The target is a DUF4242 domain-containing protein from Bacteroidota: MKKFIIERELPGAGKLTPSELKSIATKSCEVVDNLEAQYHWIQTFVTDNKLYCVHIAPDRETVLEHARQGGFPADKVSEVRSIMDPTTSA

The starting binder is an antibody Fv: VH: QVQLVQSGAEVKKPGASVKVSCKASGYTSDFSIVNWMRQAPGQGLEWMGWILIVAAHPTYADKFQGRVTFTLDTSISTAYMELSRLRSDDTAVYYCARNDPGVSPYVLLYWGQGTLVTVSS VL: DVVMTQSPLSLPVTLGQPASISCRSSQSLDDDDGKTYLHWYLQKPGQSPQLLIYLVSKRASGVPDRFSGSGSGTDFTLKISRVEAEDVGVYYCMQSRYTPYTFGQGTKLEIK

Folding the sequences together gives this model.
């Protein structure tokens, strides 16, 4: 299982209300539940006009299939090779 | 490929409302947006705003804020624009247009055929 | 609002000759993402507008290579290397860097 960061342009994303975000999240959970492969949505960072999604999947092909089934464009898909934070310095 | 088909021409009196439909066929994405424009007779194009399909979230140009409402019926792949308190200077051809996520969200790629709305007493 | 100014507003051209249309914006259309949000549309007589050029210089699918776009910042140009009869119509530049999106006044291209 690998971790991916998916970038998606979404005009006006930073102005979405909590209710609208809940609606999007519900749809995303349904797409994940219907996918036969192991696929985990971890979180999405919502900026002014762009989403940064963190997913765990077996490969890039599964990420692209999730995007296709959900109608979620995957403008850029990056495989996470490593993670560092302040504890890495220890 | 996407095709947009709009509702037919309308004749309205001042003070009335009009609701224009825009039905999409072909492949579409929930992450696309529907833009609305108008073009008065012999004039250029004027952007009225957009609606983000995935959230049904509208953004209105300030000029139309309070008079225009964008809505969706996703079960029939149709977007709506309703303009209220019509005036004679609202006489125009109204267009819907959509992006393609593979091209850019900021580009008006697919256009409807236009809907003439005439406001006269 | 960003004001888009086109020149000329009327463009009579002899078939087979080049044509050039200028568009100037009141603000820079360059964005921090390295893109420039200036687009060109053609509205043929009796038709809806159709996309010709997006992001300054990218041709839309099916647009002939005799159409080209250039520019940056606030100054942009659409060129037609050899005008054909099917090129008749009104050309609009449009910016999508800032809301509200705004269009130029249009340039009516006609065959002499």
């Amino acid at each position: 299982m690998k971790k991916f960061i998916i970038e998606r342009e979404l005009p006006g994303a930073g102005k979405l209300t909590p209710s609208e975000l809940k609606s999007i999240a519900t749809k995303s959970c349904e797409v994940v539940d219907n996918l036969e492969a192991q696929y985990h949505w971890i979180q999405t960072f919502v900026t002014d006009n762009k989403l940064y999604c963190v997913h765990i999947a077996p490969d890039r092909e599964t990420v692209l299939e999730h995007a296709r089934q959900g109608g979620f464009p995957a403008d850029k898909v990056s495989e996470v090779r490593s993670i560092m934070d302040p504890t890495t310095s220890a | 490929q996407v095709q947009l088909v709009q509702s037919g021409a309308e004749v309205k009196k001042p003070g009335a409302s009009v609701k224009v439909s825009c039905k999409a066929s072909g492949y579409t994405s929930d992450f696309s947006i529907v833009n609305w424009m108008r073009q008065a007779p012999g004039q250029g194009l004027e952007w009225m705003g957009w609606i983000l399909i995935v959230a049904a979230h509208p953004t209105y140009a300030d000029k139309f804020q309070g008079r225009v409402t964008f809505t969706l019926d996703t079960s029939i792949s149709t977007a709506y624009m309703e303009l209220s308190r019509l005036r004679s200077d609202d006489t125009a051809v109204y267009y819907c247009a959509r992006n393609d996520p593979g091209v850019s969200p900021y580009v008006l790629l697919y256009w409807g055929q236009g809907t003439l709305v005439t406001v006269s007493s | 609002d960003v004001v888009m100014t086109q020149s000329p507003l009327s463009l009579p051209v002899t078939l087979g000759q080049p044509a050039s249309i200028s568009c100037r914006s009141s603000q820079s259309l360059d964005d921090d993402d390295g893109k420039t949000y200036l687009h060109w549309y053609l509205q043929k007589p009796g038709q809806s507008p159709q996309l010709l050029i997006y992001l300054v210089s990218k041709r839309a699918s099916g647009v002939p290579d005799r159409f080209s776009g250039s520019g940056s910042g606030t100054d942009f140009t659409l060129k037609i290397s050899r005008v054909e009869a099917e090129d008749v119509g009104v050309y609009y530049c449009m910016q999508s860097r800032y809301t509200p999106y705004t269009f130029g006044q249009g340039t009516k291209l006609e065959i002499k």

Numbering is sequential along each chain. Binder residues are marked VH or VL, and unmarked residues belong to the target. The site spans a strand and loop bearing Glu9, Leu10, Pro11 and Leu16, a helix bearing Glu20, Ile24 and Lys27, and the loop from Gly71 to Pro73. The VH loops make most of the starting contacts, while VL Lys35 forms a salt bridge with Glu9. Every structure here is predicted, and every outcome is inferred from those predictions rather than measured.

## Variant 1

With VH Ile33Tyr/Tyr106Arg, the predicted association improves greatly. VH Ile33 rests only on Pro11, whereas the tyrosine also reaches Leu10 and hydrogen-bonds to the Pro11 backbone. VH Arg106 keeps its predecessor's contact with Pro11 and adds a salt bridge to Glu9, which also gains hydrogen bonds from VH Ser104 and VL Tyr37. Both substitutions plausibly help by combining packing with a polar bond, though their shares cannot be separated. Both are carried forward.

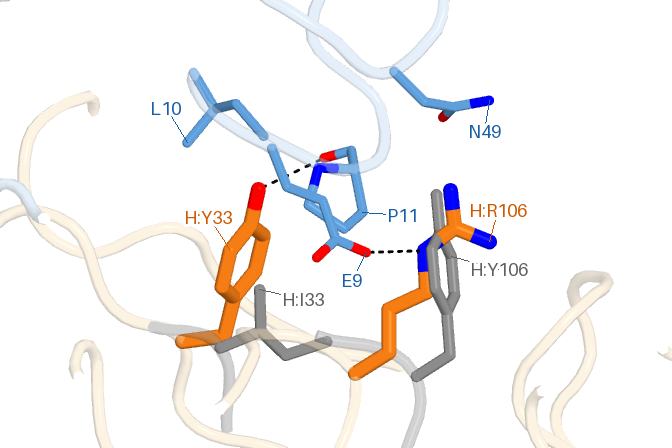
VH Ile33Tyr/Tyr106Arg is shown with old side chains in gray, new ones in orange, and target Glu9, Leu10 and Pro11 in blue. Throughout, dashed lines are the polar contacts of just the one model drawn; the description keeps to bonds found in a majority of the models.

## Variant 2

VH Ser29Leu/His57Phe/Pro105Tyr pushes predicted binding far below that of the best design so far. VH Leu29 loses serine's hydrogen bond to the Gly71 backbone, and VH Phe57 loses histidine's to Glu20. VH Tyr105 still lies against Glu9 and Pro11, but Glu9 loses its bonds to VH Ser104 and VL Tyr37. These polar losses may add up, and the variant is set aside.

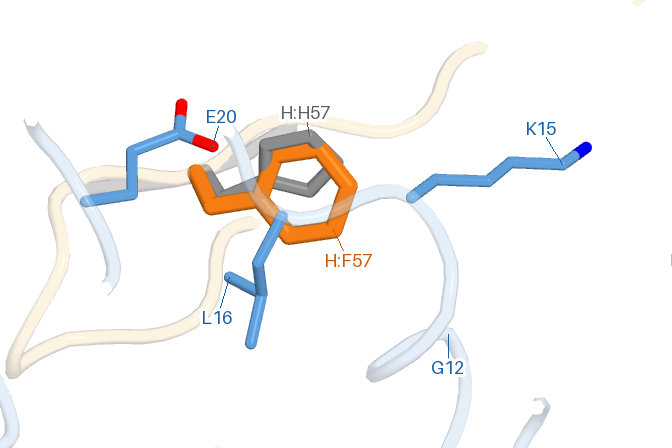
VH His57Phe is shown beside target Lys15, Leu16 and Glu20.

## Variant 3

VH Ser29His/Phe31Trp/Pro105His is, by prediction, probably a neutral change and is not retained. VH Trp31 keeps phenylalanine's contacts with Ile24 and Phe72, trading Lys27 for Leu10. The hydrogen bond to Gly71 disappears, as do the salt bridge from VH Asp30 to Lys27 and the bonds from VH Ser104 and VL Tyr37 to Glu9. New hydrogen bonds, from VH His105 to the Glu9 backbone and from the VH Val54 backbone to Lys27, may compensate.

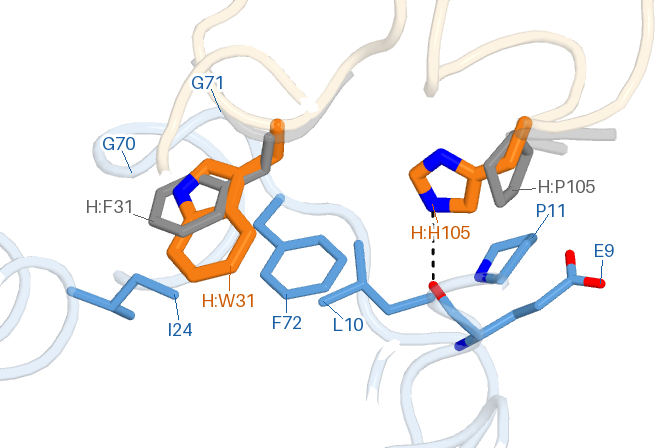
VH Phe31Trp/Pro105His is shown with target Glu9, Leu10, Pro11, Ile24 and Phe72.

## Variant 4

With VH Tyr33Arg, the modelled association deteriorates sharply, and the binder can no longer be placed reliably. The tyrosine, which stays, covers Leu10 and Pro11, and a flexible, charged side chain is presumably a poor match for that nonpolar patch.

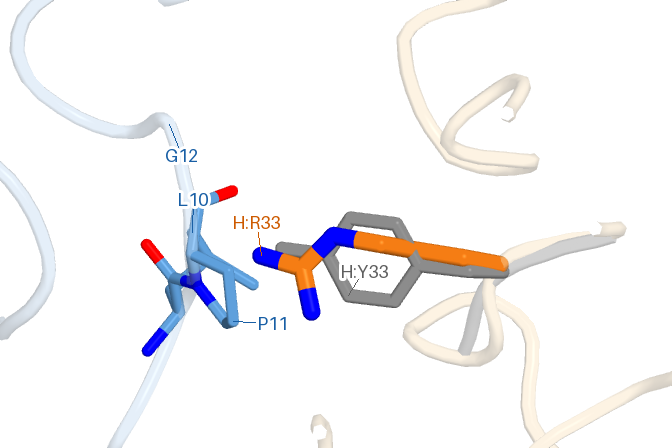
VH Tyr33Arg is laid onto the earlier design's pose, near target Leu10, Pro11 and Gly12.

## Variant 5

VH His57Phe leaves predicted binding essentially where it was and is not kept. Phenylalanine gives up the hydrogen bond to Glu20 but still lies against Leu16 and Glu20, and also reaches Lys15. That bond seems dispensable when a ring fills the space, so the decline in variant 2 probably involves its other substitutions.

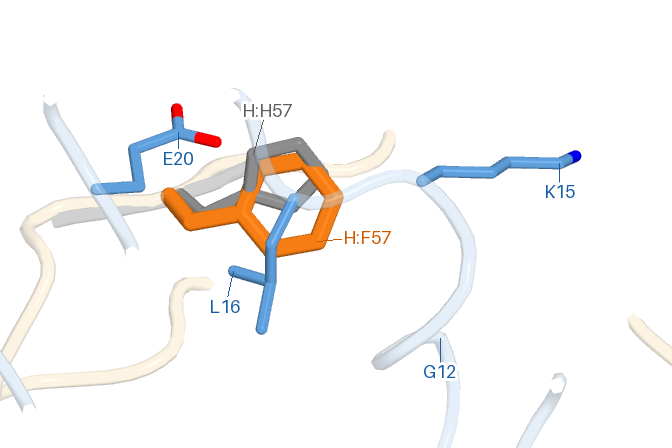
VH His57Phe is shown with target Gly12, Lys15, Leu16 and Glu20.

## Variant 6

VH Asp30Pro with VL Thr99Val is computed to be roughly neutral, and neither is retained. The proline loses the salt bridge to Lys27 and only grazes Gly70, while VL position 99 makes no lasting contact with either side chain. The bridge appears to contribute little, as is common for ion pairs exposed to water.

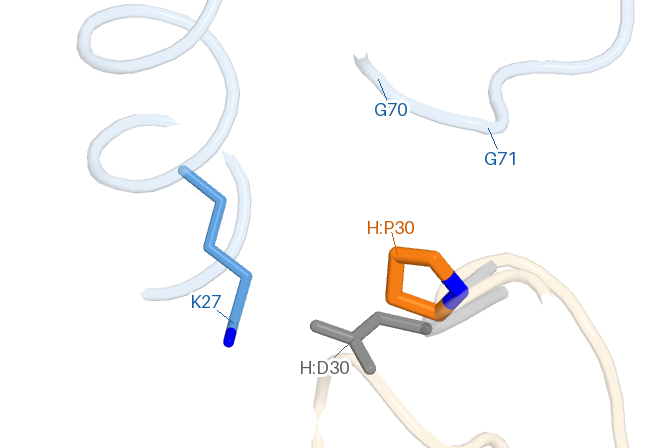
VH Asp30Pro is shown near target Lys27, Gly70 and Gly71.

## Variant 7

With VH Ala55Tyr/Pro105Arg, the expected association weakens greatly, and the pair is discarded. No dependable complex emerges. Beforehand, VH Ala55 sits against Glu20 and Ile24, and VH Pro105 against Glu9 and Pro11. A much larger side chain could crowd either site, but this remains conjecture.

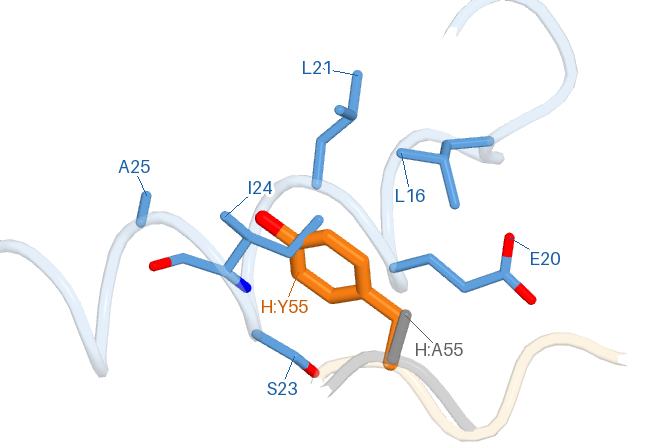
VH Ala55Tyr is laid onto the earlier design's pose, beside target Glu20, Ser23 and Ile24.

## Variant 8

VH Phe31Met/Ser104Lys drives predicted binding steeply downward and is dropped. Methionine keeps Phe72 but leaves Ile24 and Lys27 for Leu10 and Gly71. VH Lys104 loses serine's hydrogen bond to Glu9 and forms no salt bridge despite its charge, and VL Tyr37 also releases Glu9. Either the missing ring or these lost bonds could be responsible.

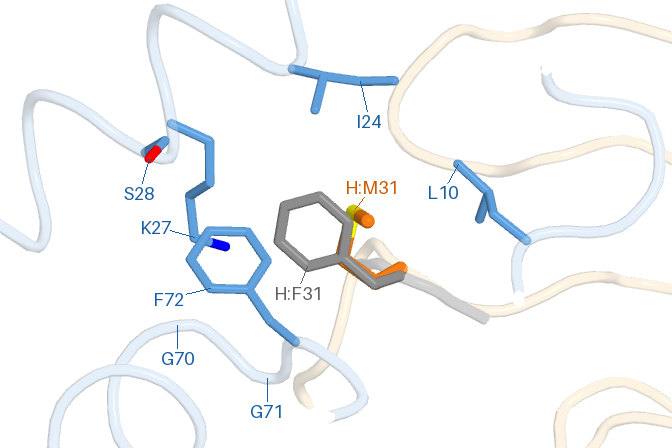
VH Phe31Met is shown among target Leu10, Ile24, Lys27, Gly71 and Phe72.

## Variant 9

VH Phe31Tyr/Tyr33Asn/Gly102Ala is predicted to give a worse binder and is not kept. VH Tyr31 retains only Phe72, VH Asn33 no longer engages Leu10 or Pro11, and VH Ala102 skims Pro73 as glycine does. Reduced nonpolar packing is a likely cause, with asparagine probably too short to replace tyrosine.

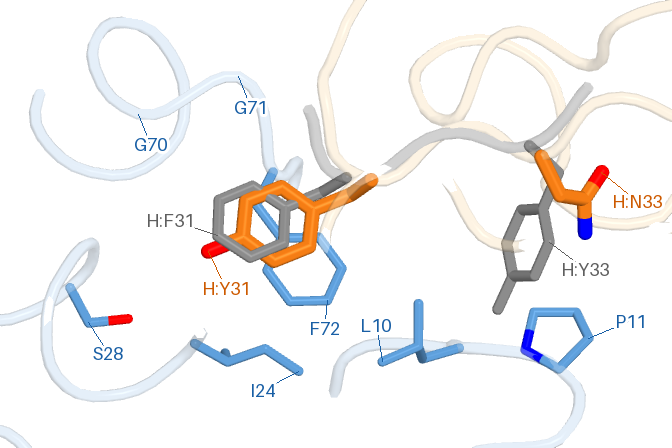
VH Phe31Tyr/Tyr33Asn is shown with target Leu10, Pro11, Ile24 and Phe72.

## Variant 10

With VH Tyr27Asn/Trp50Val and VL Asp33Tyr, the modelled association seems to hold, and the best design so far stands. VH Asn27 loses faint contacts with Arg68 and Gly71, and VH Val50 loses tryptophan's packing against Pro11. VL Tyr33 removes a negative charge near Glu9 and brushes Lys50 and Tyr52 of the target. These effects may be small or may cancel.

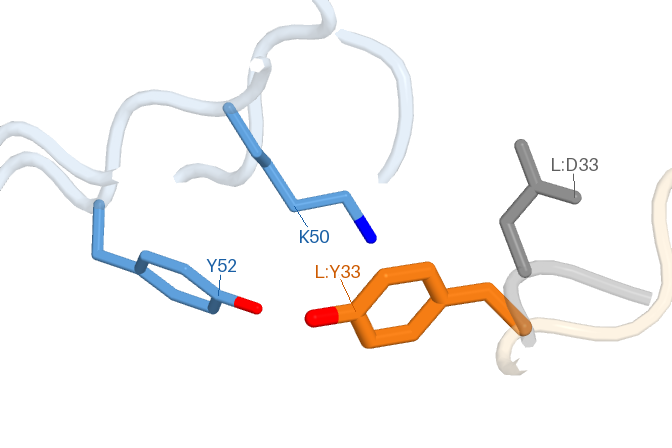
VL Asp33Tyr is shown near target Lys50 and Tyr52.

## Variant 11

VH Phe31Asp/Ala55Lys/Arg106Pro lowers computed binding severely and is discarded. The binder's placement is uncertain, so only the old contacts offer clues. The substitutions remove the ring on Ile24 and Phe72, lengthen a small side chain facing the helix, and eliminate the arginine paired with Glu9. Any of these could be costly.

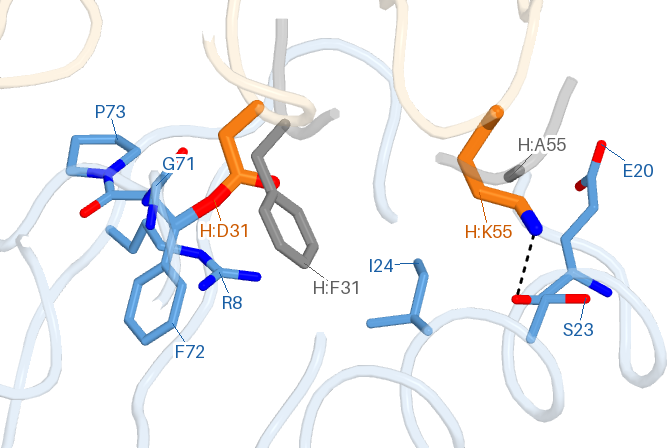
VH Phe31Asp/Ala55Lys is shown with target Glu20, Ile24 and Phe72.

## Variant 12

VH Leu52Thr/Pro105Ser/Arg106Glu is expected to give a far worse binder and is set aside. Again, no reliable arrangement is found. Glutamate in place of VH Arg106 would probably repel Glu9, while threonine and serine offer less nonpolar surface to Leu10 and Pro11, respectively.

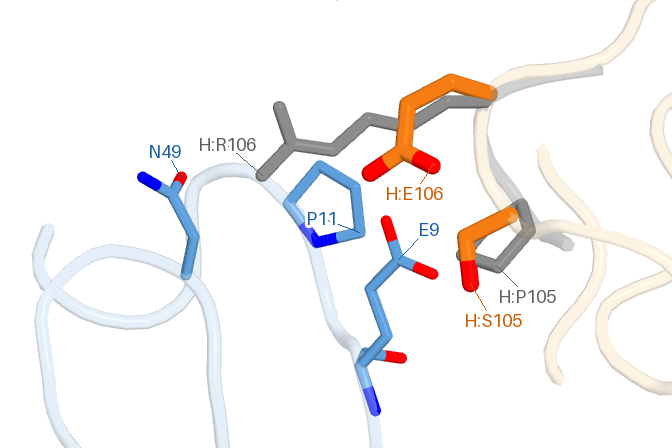
VH Pro105Ser/Arg106Glu is laid onto the earlier design's pose, near target Glu9, Pro11 and Asn49.

## Variant 13

With VH Phe31Lys/His57Ile, the predicted association deteriorates, and neither is retained. VH Lys31 leaves Ile24, Lys27 and Phe72 for Gly71, while VH Ile57 meets Leu16, Glu20 and Ile24 without a hydrogen bond. The binder shifts, separating VH Ser29 from Gly71 and VH Asp30 from Lys27. Since variant 5 tolerates losing the Glu20 bond, the lysine is the likelier cause, though it is not tested alone.

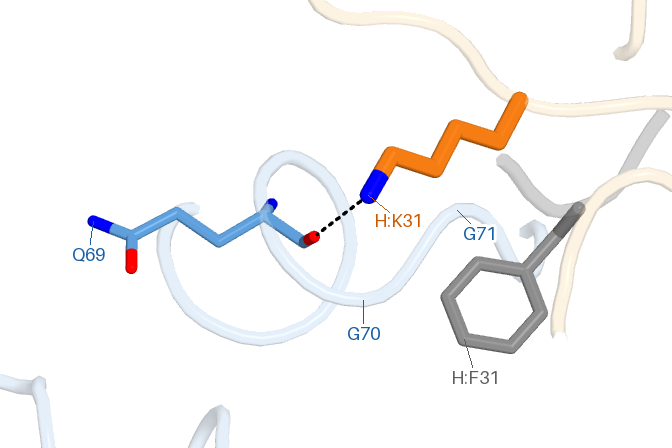
VH Phe31Lys is shown near target Gln69, Gly70 and Gly71, with the old binder laid onto the new pose.

## Variant 14

VH Gly102Glu pushes predicted binding upward and is carried forward. Glycine hardly reaches Pro73, whereas glutamate settles against it. No salt bridge appears, so the benefit may come from its methylene groups meeting the proline ring. The gain comes despite the loss of the hydrogen bond from VH Ser104 to Glu9.

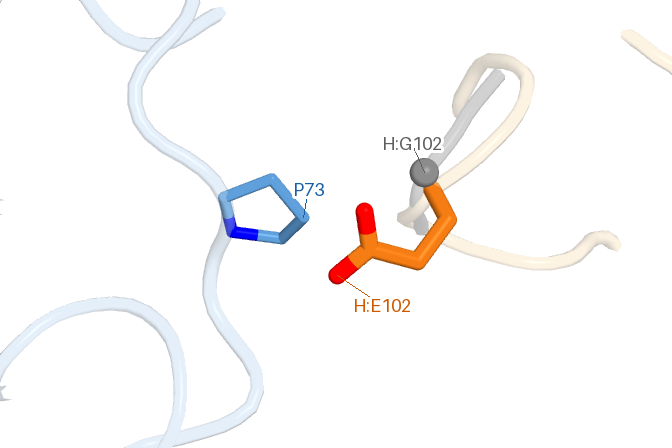
VH Gly102Glu is shown beside target Pro73.

## Variant 15

VH Ser29Tyr/His57Asn is modelled as a worse binder than the best design so far and is dropped. VH Tyr29 still touches Gly71 but loses the bond to its backbone. VH Asn57 keeps Leu16 and the Glu20 hydrogen bond but no longer reaches Lys15. Either loss may contribute.

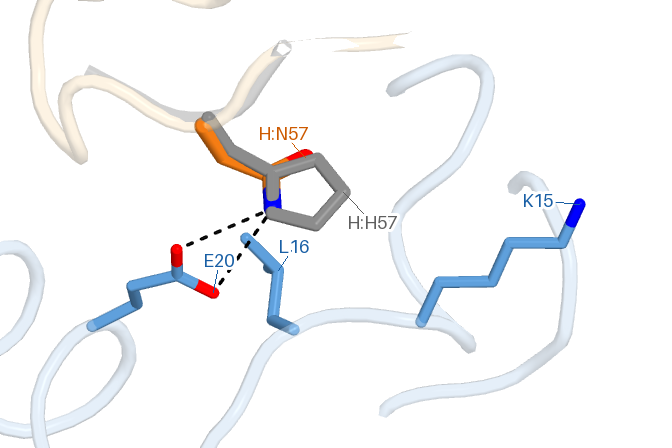
VH His57Asn is shown with target Lys15, Leu16 and Glu20.

## Variant 16

With VH Pro58Lys and VL Tyr37Lys/Thr99Leu, the computed association improves, and all three are kept. VL Lys37 replaces tyrosine's hydrogen bond to Glu9 with a salt bridge, while the other two positions make no persistent contact before or after. The bridge is a plausible explanation, although no variant isolates it. The gain comes even though the negative VL Asp31 now lies near Glu9.

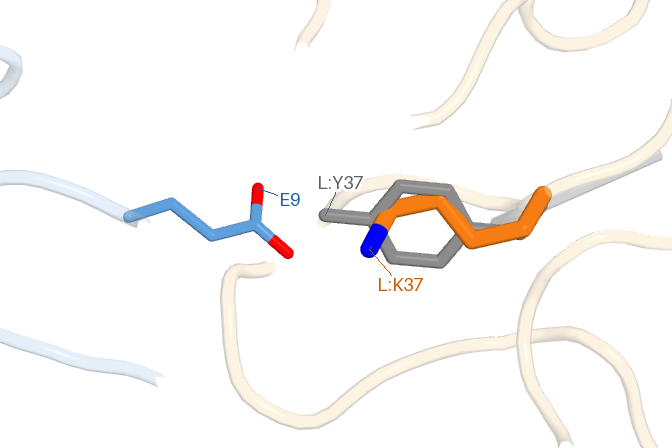
VL Tyr37Lys is shown beside target Glu9.

## The resulting design

Variant 16 is the best overall and is predicted to bind far better than the start. It carries VH Ile33Tyr/Pro58Lys/Gly102Glu/Tyr106Arg and VL Tyr37Lys/Thr99Leu: VH: QVQLVQSGAEVKKPGASVKVSCKASGYTSDFSYVNWMRQAPGQGLEWMGWILIVAAHKTYADKFQGRVTFTLDTSISTAYMELSRLRSDDTAVYYCARNDPEVSPRVLLYWGQGTLVTVSS VL: DVVMTQSPLSLPVTLGQPASISCRSSQSLDDDDGKTKLHWYLQKPGQSPQLLIYLVSKRASGVPDRFSGSGSGTDFTLKISRVEAEDVGVYYCMQSRYLPYTFGQGTKLEIK

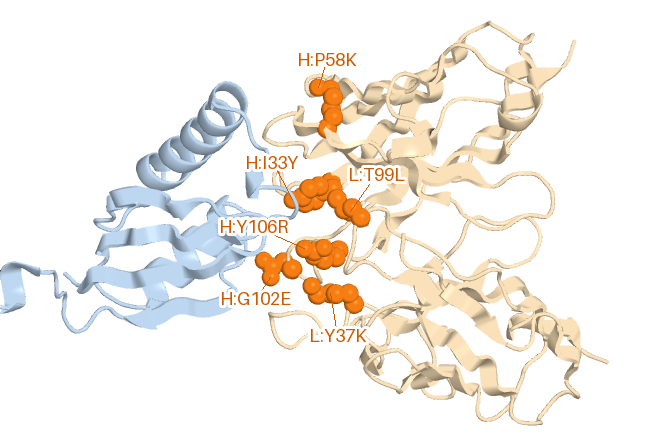
The whole final complex is shown with the target in pale blue, the binder in pale orange, and side chains that differ from the start as orange spheres.

## What the target asks of a binder

The predictions favor an interface built around Glu9, Leu10 and Pro11. Tyrosine at VH 33 covers the nonpolar pair and bonds to the backbone, while positive side chains at VH 106 and VL 37 pair with Glu9. The predictions also favor a nonpolar aromatic ring at VH 31 against Ile24 and Phe72, and a side chain at VH 102, such as glutamate, that reaches Pro73. Histidine and phenylalanine serve about equally at VH 57, and the VH Asp30 salt bridge seems optional.

The clearest substitution to avoid is arginine at VH 33. On weaker evidence, drawn from combined substitutions, the predictions also disfavor charged or nonaromatic residues at VH 31, bulky ones at VH 55, and proline or glutamate at VH 106.